The target is 8-oxo-dGTP diphosphatase from Prevotellaceae, with this sequence: MKTIKVVAAVVTRDGKYLCMQRCRSRESYNSERWEFPGGKVEKDESDHQALIREIKEELDWNIYVGRKIATITHSYSDLTIELTAYWCKGGDEEFTMLEHLDAKWLAADELNSLKWTDADKKIVARILQDSITVTP

Our starting point is a minibinder of 65 residues: MSVEEELRQLAEEILEAAIAMIEVKRKYVSKGKLKDPNEIKELNKVIDQFIEIEADLFFLLDELR

The two are predicted to dock like this:
Amino acid sequence: MKTIKVVAAVVTRDGKYLCMQRCRSRESYNSERWEFPGGKVEKDESDHQALIREIKEELDWNIYVGRKIATITHSYSDLTIELTAYWCKGGDEEFTMLEHLDAKWLAADELNSLKWTDADKKIVARILQDSITVTP
Amino acid sequence: MSVEEELRQLAEEILEAAIAMIEVKRKYVSKGKLKDPNEIKELNKVIDQFIEIEADLFFLLDELR
């Protein structure tokens, strides 16, 4: 069984989270689903390097990578994806959507209004569990 | 311009240096000139230190707002 490492950036700004809508695809359950931006870790690069590269490729944007949120595993038929998400901040410049359909900055209590990919749902759940901005 | 803004600009410059080092690594790996896993590991360590430093600075300055 082959394991593919994937990284995702959970970018925060002013108490909100950057959420991005995937392109249309007829071959994927994840068509037009929402995700945190990121991508596959390539040979000979670290998670942080992959995040910086992927965000530059997808958004033409600088990000600053903080602490790890979680690593989750999601299995397809003969492929396993190991997704690691990191807290991030974005640079002051504006990003450009080069690959995504839409972007939203949402507060924690708005995150569940979106249809997330199956993998990113697990990251959303972790964010909501750990959120201090949700005061009882 | 504030001290905070100047330091944020320095964090961006450090990030740009890390990106440049990543590009050099990718170039020589793709050309077969950098193959030794230990050399790649050591280069990645240096690159990741730059990334950590610029991120720590950026997060610190963000907290001071």
């Amino acid at each position: 069984m082959k394991t593919i490492k994937v990284v995702a950036a959970v970018v925060t700004r002013d108490g909100k989270y950057l959420c991005m809508q995937r392109c249309r695809s007829r071959e994927s359950y994840n068509s037009e689903r929402w995700e945190f931006p990121g991508g596959k870790v390539e040979k000979d690069e670290s998670d942080h390097q992959a995040l910086i590269r992927e965000i530059k490729e997808e958004l033409d944007w600088n990000i600053y990578v903080g602490r790890k949120i979680a690593t989750i595993t999601h299995s397809y038929s003969d492929l396993t994806i190991e997704l690691t998400a990191y807290w991030c901040k974005g640079g002051d410049e504006e990003f450009t959507m080069l690959e995504h359909l839409d972007a939203k900055w949402l507060a924690a209590d708005e995150l569940n209004s979106l249809k997330w990919t199956d993998a990113d749902k697990k990251i959303v759940a972790r964010i909501l569990q750990d959120s201090i901005t949700v005061t009882p | 311009m504030s001290v905070e803004e100047e330091l944020r600009q320095l964090a961006e410059e450090i990030l740009e240096a890390a990106i440049a080092m990543i590009e050099v690594k990718r170039k020589y790996v793709s050309k077969g000139k950098l193959k030794d896993p230990n050399e790649i590991k050591e280069l990645n360590k240096v690159i990741d230190q730059f990334i950590e430093i610029e991120a720590d600075l950026f997060f610190l300055l963000d907290e001071l707002r």

The site spans a helix carrying the target's His48, Gln49, Ile52 and Arg53, and strands carrying Tyr64 and Lys89. Loops supply Asp44, Glu45 and Ser46 at one end and Asp92 at the other. The binder lays two helices across this surface.

Every structure and outcome here reflects how a structure prediction model sees the interface, and none is a laboratory measurement. Each design is made from, and compared with, the best so far, which we call the template.

We begin with Asp48→Thr, in the binder's second helix, which is predicted to bind worse. Asp48 hydrogen-bonds to the target's Ser46 and Gln49, and with threonine the model cannot place the binder reliably. A neutral, branched side chain probably cannot reproduce the carboxylate's bonds.

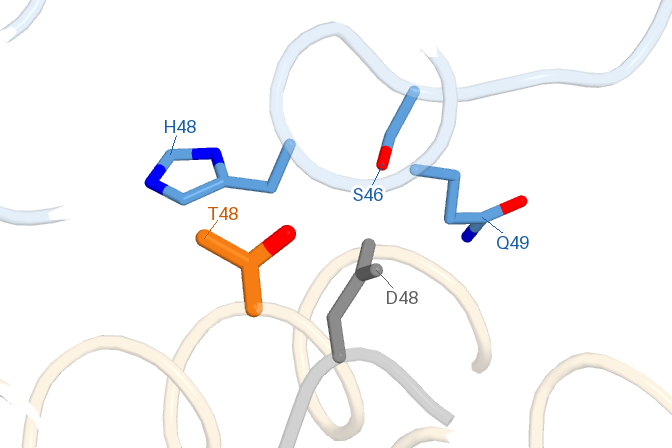
Asp48→Thr, with the old side chain in gray, the new one in orange, and the target's Ser46, His48 and Gln49 in blue. Dashes in these pictures mark polar contacts in a single prediction; the text goes by what most predictions agree on, which may be fewer bonds.

Arg65→Lys, at the binder's tail, leaves predicted binding about the same. The arginine has no steady partner, and the lysine only grazes the target's Asp92. Elsewhere, binder Arg26 gains a salt bridge to target Glu45, while binder Asp62 stops packing against target Lys89. We keep the template.

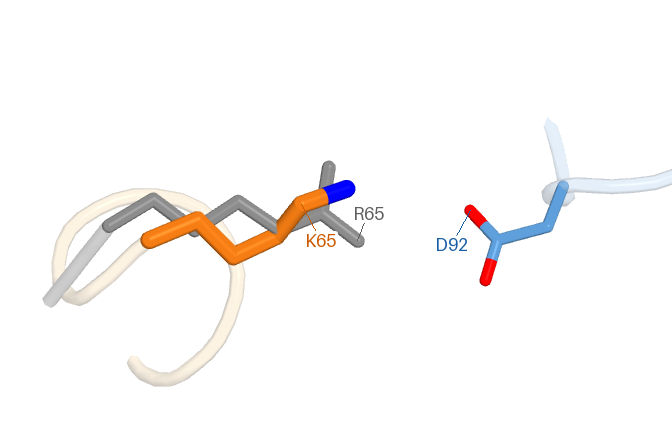
Arg65→Lys, shown with the target's Asp92.

Together, Glu12→Lys and Ile22→Glu in the first helix make a poorer predicted binder. In the template, Glu12 sits near the target's similarly charged Glu93, and Ile22 rests on its Gln49. The new design has no dependable pose. Putting a charge in place of a packing side chain may be costly, but this pair cannot separate the two effects.

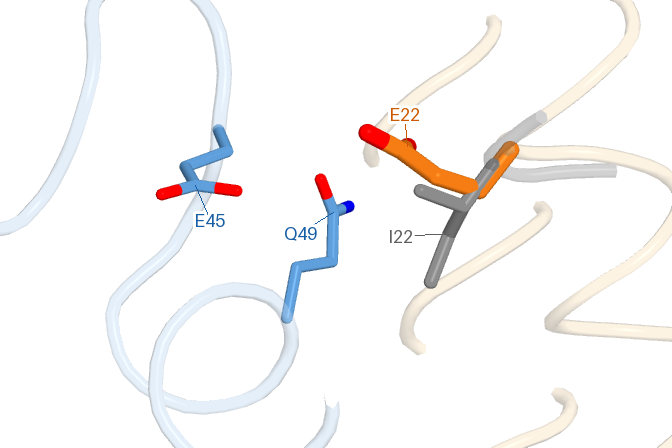
Ile22→Glu, shown with the target's Glu45 and Gln49.

With Glu54→Met, in the second helix, the design is less likely to bind, by the model. Glu54 lies against the target's Tyr64. Methionine often suits an aromatic neighbor, yet the binder's placement becomes uncertain, and the contacts do not say why.

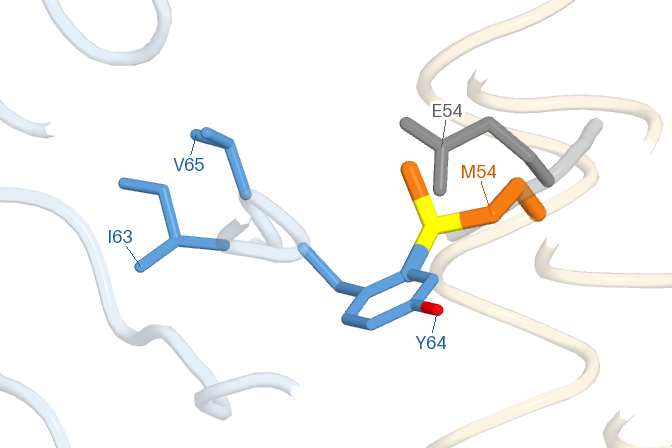
Glu54→Met, with the target's Ile63, Tyr64 and Val65.

Asp48→Asn is predicted to bind worse. Asparagine has nearly the shape of aspartate, but the model no longer settles on a pose. Since threonine also falls short, the hydrogen bonds to the target's Ser46 and Gln49 seem to need the charge, or the paired acceptor oxygens, of a carboxylate.

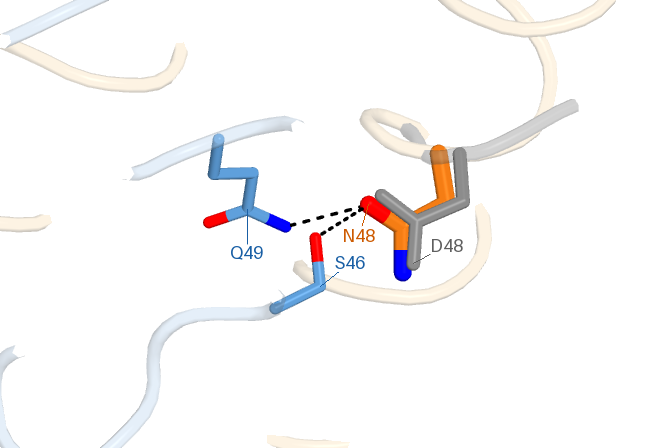
Asp48→Asn, with the target's Ser46 and Gln49.

Arg8→Glu, early in the first helix, gives a poorer predicted binder. Arg8 forms a salt bridge with the target's Asp92, and reversing its charge leaves the docking in doubt, plausibly because attraction turns into repulsion. The starting sequence is still our template.

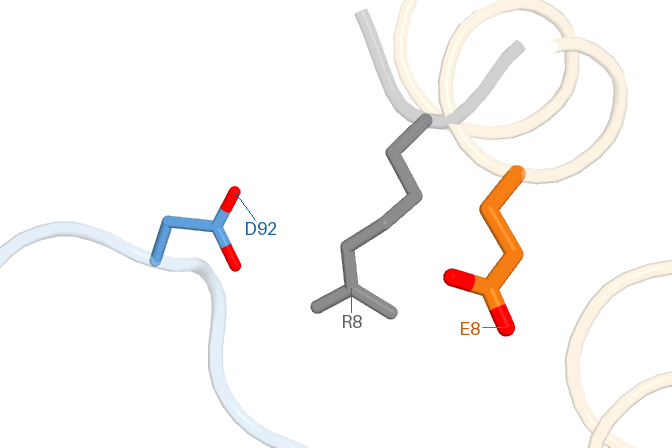
Arg8→Glu, shown with the target's Asp92.

Now take Glu12→Lys with Phe58→Val, a design predicted to bind far better. Position 12 sheds its like-charge encounter with the target's Glu93 and gains a backbone hydrogen bond with its Tyr64. Val58, in the second helix, packs against the target's Tyr64 and Lys89, as phenylalanine does. Around them, binder Ala11 meets Tyr64, binder Phe59 trades target Gly66 for Trp87, and binder Arg8 loses its salt bridge.

Relief of repulsion and a closer fit around the smaller valine may both contribute, though neither substitution is tested alone. Both go into the new template.

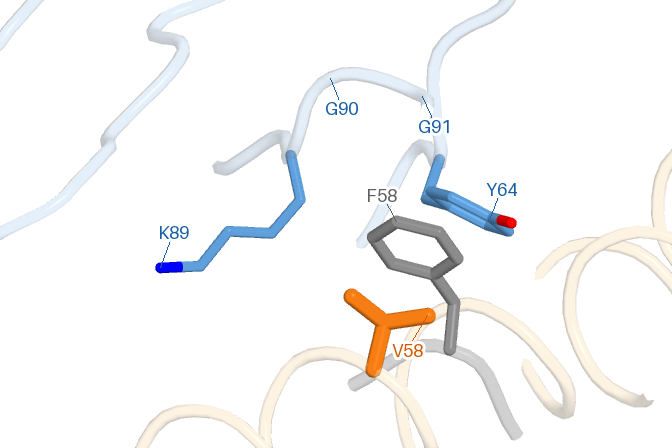
Phe58→Val, with the target's Tyr64, Lys89, Gly90 and Gly91.

Glu54→Trp with Phe59→Gln is far less likely to bind, by the model. In the template, Glu54 touches the target's Tyr64, and Phe59 covers its Trp87, Cys88 and Lys89. No trustworthy arrangement emerges for the pair. Crowding by tryptophan, loss of the phenyl ring, or both could be responsible.

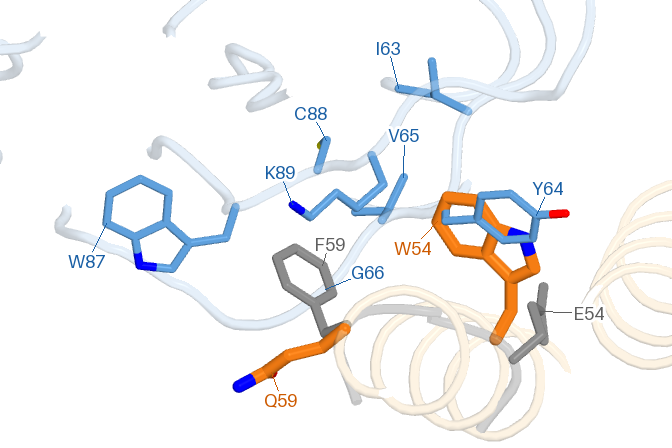
Phe59→Gln and Glu54→Trp laid onto the template's pose, with target residues including Tyr64, Trp87, Cys88 and Lys89.

Combining Arg26→Tyr and Asp48→Lys yields a far poorer predicted binder. Tyrosine removes a first-helix positive charge near the target's Arg53, while lysine removes the carboxylate that bonds to its Ser46 and Gln49. The model cannot dock this design with confidence. The earlier results at position 48 make lysine the likelier cause, without clearing tyrosine.

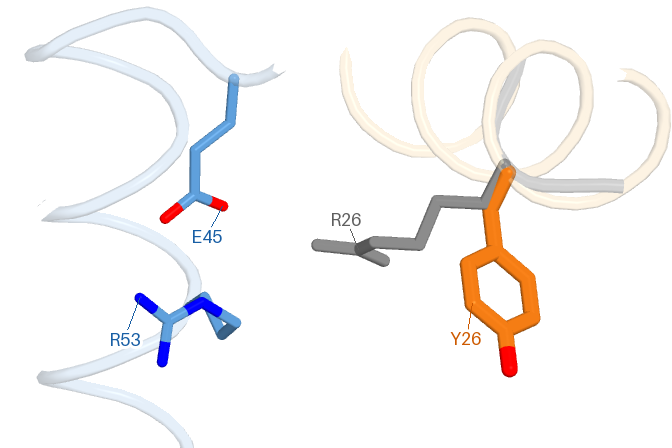
Arg26→Tyr laid onto the template's pose, with the target's Glu45 and Arg53.

Glu54→Pro is predicted to bind better. Proline keeps the contact with the target's Tyr64, and new packing appears elsewhere: binder Ile22 against target Ile52, and binder Glu52 against target His48. Proline usually disrupts a helix, since it lacks a backbone amide hydrogen. Here it may adjust the helix in a way that seats the binder more closely. We carry Pro54 forward.

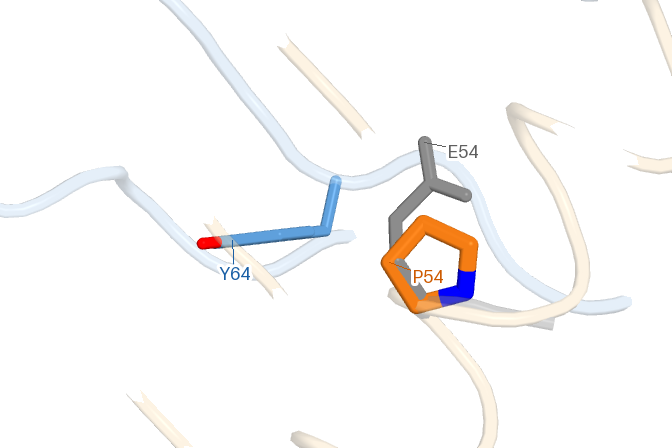
Glu54→Pro, shown with the target's Tyr64.

With Ile22→Gln and Pro54→Ile, the design is less likely to bind, by the model. Gln22 still packs against the target's Gln49 and adds a hydrogen bond to its backbone, but gives up target Ile52, which binder Ile19 now touches. Ile54 stays on target Tyr64. The new bond apparently does not repay the loss of a nonpolar side chain at 22, of proline's shape, or of both.

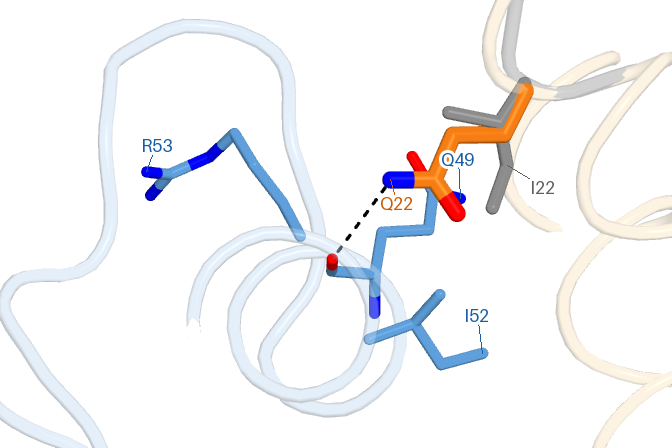
Ile22→Gln, with the target's Gln49, Ile52 and Arg53.

Asp48→Ser with Ile51→Tyr makes a poorer predicted binder. Serine has no steady partner, so aspartate's bonds to the target's Ser46 and Gln49 are gone. Tyr51, a helical turn away, keeps isoleucine's contacts with target His48 and Ile52, reaches Gln49 and hydrogen-bonds to Ser46. The first helix gains contacts, but the binder's Ile47 and Glu52 lose theirs. Reaching Ser46 from another position does not appear to replace the aspartate, though tyrosine's bulk may carry its own cost.

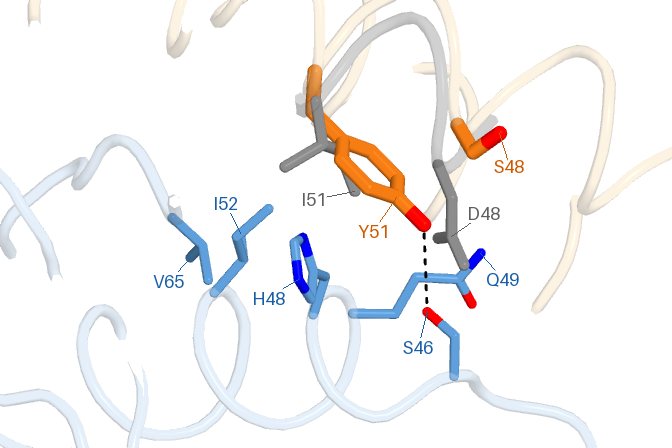
Ile51→Tyr and Asp48→Ser, with the target's Ser46, His48, Gln49, Ile52 and Val65.

Val29→Ile, in the first helix, is predicted to bind about as well as the template. Valine just brushes the target's Asp44, and the larger isoleucine packs against it. Extra nonpolar contact with a charged loop residue probably offers little, and Val29 stays.

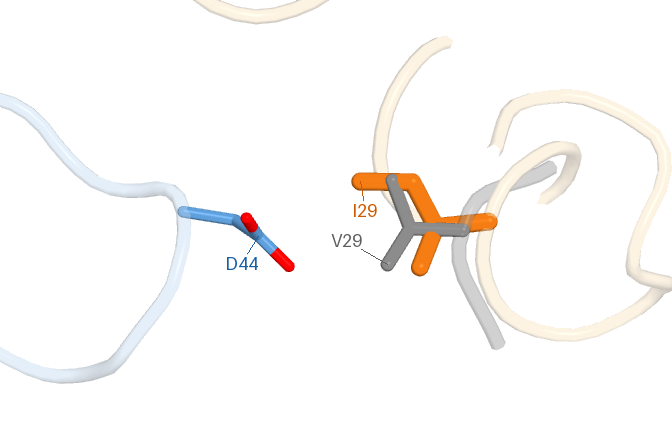
Val29→Ile, shown with the target's Asp44.

Leu15→Asn, also in the first helix, leaves predicted binding essentially unchanged. Both side chains lie against the target's Tyr64. Asparagine adds a hydrogen bond to the backbone of target Ile63, while binder Ala11 loses touch with Tyr64. Gain and loss may cancel, and we keep leucine.

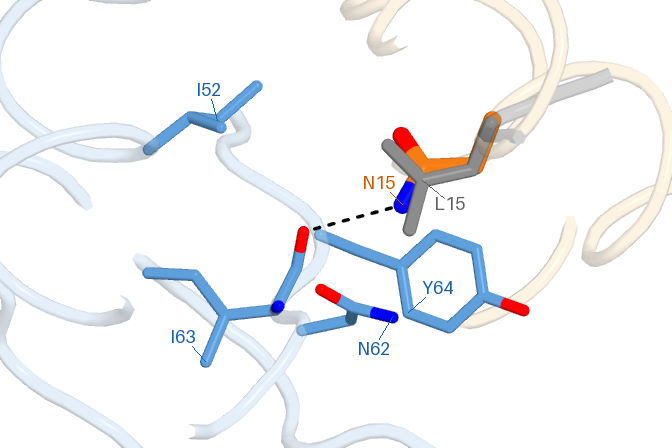
Leu15→Asn, with the target's Ile52, Asn62, Ile63 and Tyr64.

The neighboring substitutions Pro54→Asn and Ala55→Leu give a design predicted to bind far worse. Asn54 remains on the target's Tyr64, and Leu55 extends alanine's contacts with Tyr64 and Val65 to Gly66 and Lys89. The binder's Leu15 and Ile19 gain packing, but its Ala11 and Ile47 lose theirs, and the template's salt bridge from Lys12 to target Asp92 disappears. Leucine may wedge the helices out of position, or the missing proline may matter. Added contacts need not mean a better fit.

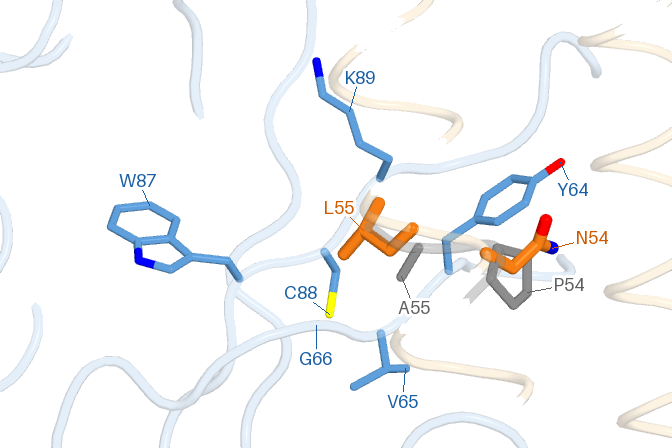
Ala55→Leu and Pro54→Asn, with target residues including Tyr64, Val65, Gly66 and Lys89.

With Asp56→Glu, in the second helix, the design is about as likely to bind, by the model. Aspartate scarcely reaches the target's Arg67, and glutamate makes no consistent contact, although binder Ile51 picks up target Val65. The position seems peripheral, and the template stands.

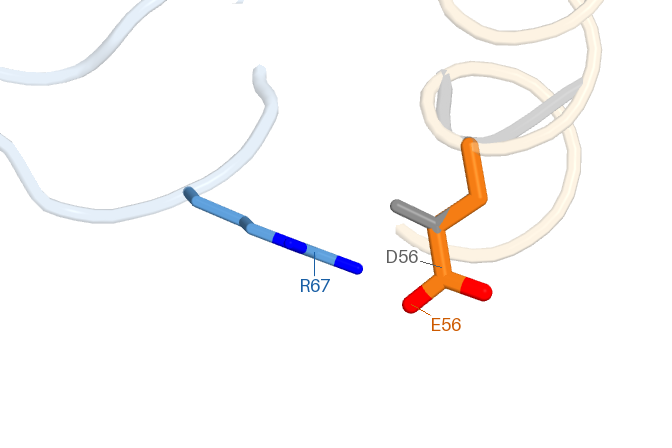
Asp56→Glu, shown with the target's Arg67.

Ile51→Leu gives a comparable predicted binder. Either isomer packs against the target's His48 and Ile52, which suggests some tolerance of shape here. Binder Ile19 gains contact with target Ile52, while binder Glu52 leaves target His48. Ile51 is retained.

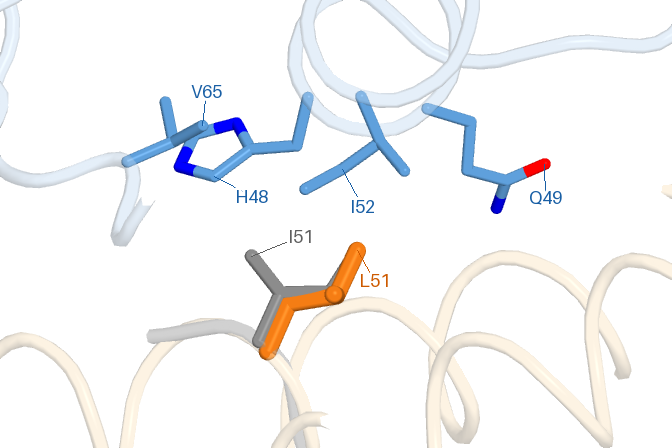
Ile51→Leu, with the target's His48, Gln49, Ile52 and Val65.

The best design of the series therefore carries Glu12→Lys, Glu54→Pro and Phe58→Val. It is predicted to bind far better than the start, and its interface is modelled with confidence. Here is its sequence: MSVEEELRQLAKEILEAAIAMIEVKRKYVSKGKLKDPNEIKELNKVIDQFIEIPADLVFLLDELR

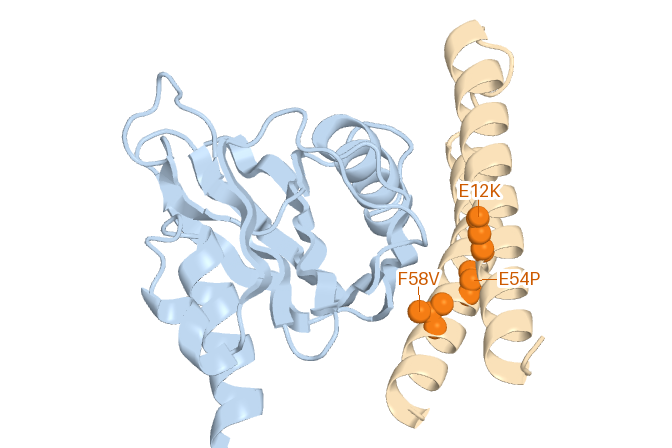
The whole final complex, with the target in pale blue, the binder in pale orange, and the side chains that differ from the start as orange spheres.

So what does this target want from a binder? At the polar end, the predictions favor aspartate at binder position 48, bonding to the target's Ser46 and Gln49. Every design that replaces it fares worse. The binder's Lys25 and Asn44, never varied, add hydrogen bonds to Gln49 and the backbone of target Asp44. Against the target's helix, the favored side chains are nonpolar: isoleucine at 22, and isoleucine or leucine at 51.

Around the target's Tyr64, the predictions favor a compact set of binder residues, Ala11, Pro54, Ala55 and Val58, with leucine or asparagine at 15. Lys12, favored together with Val58, pairs with the target's Asp92. The binder's Phe59 covers target Trp87 through Lys89, and its Asp62 forms a salt bridge with that lysine.

The predictions argue against acidic residues near the target's Asp92 and Glu93, and against methionine at binder position 54. Less certainly, because the substitutions come in pairs, they discourage bulk at 51, 54 or 55 and polar side chains at 22 or 59. Conservative substitutions at 29, 56 and 65 make little predicted difference.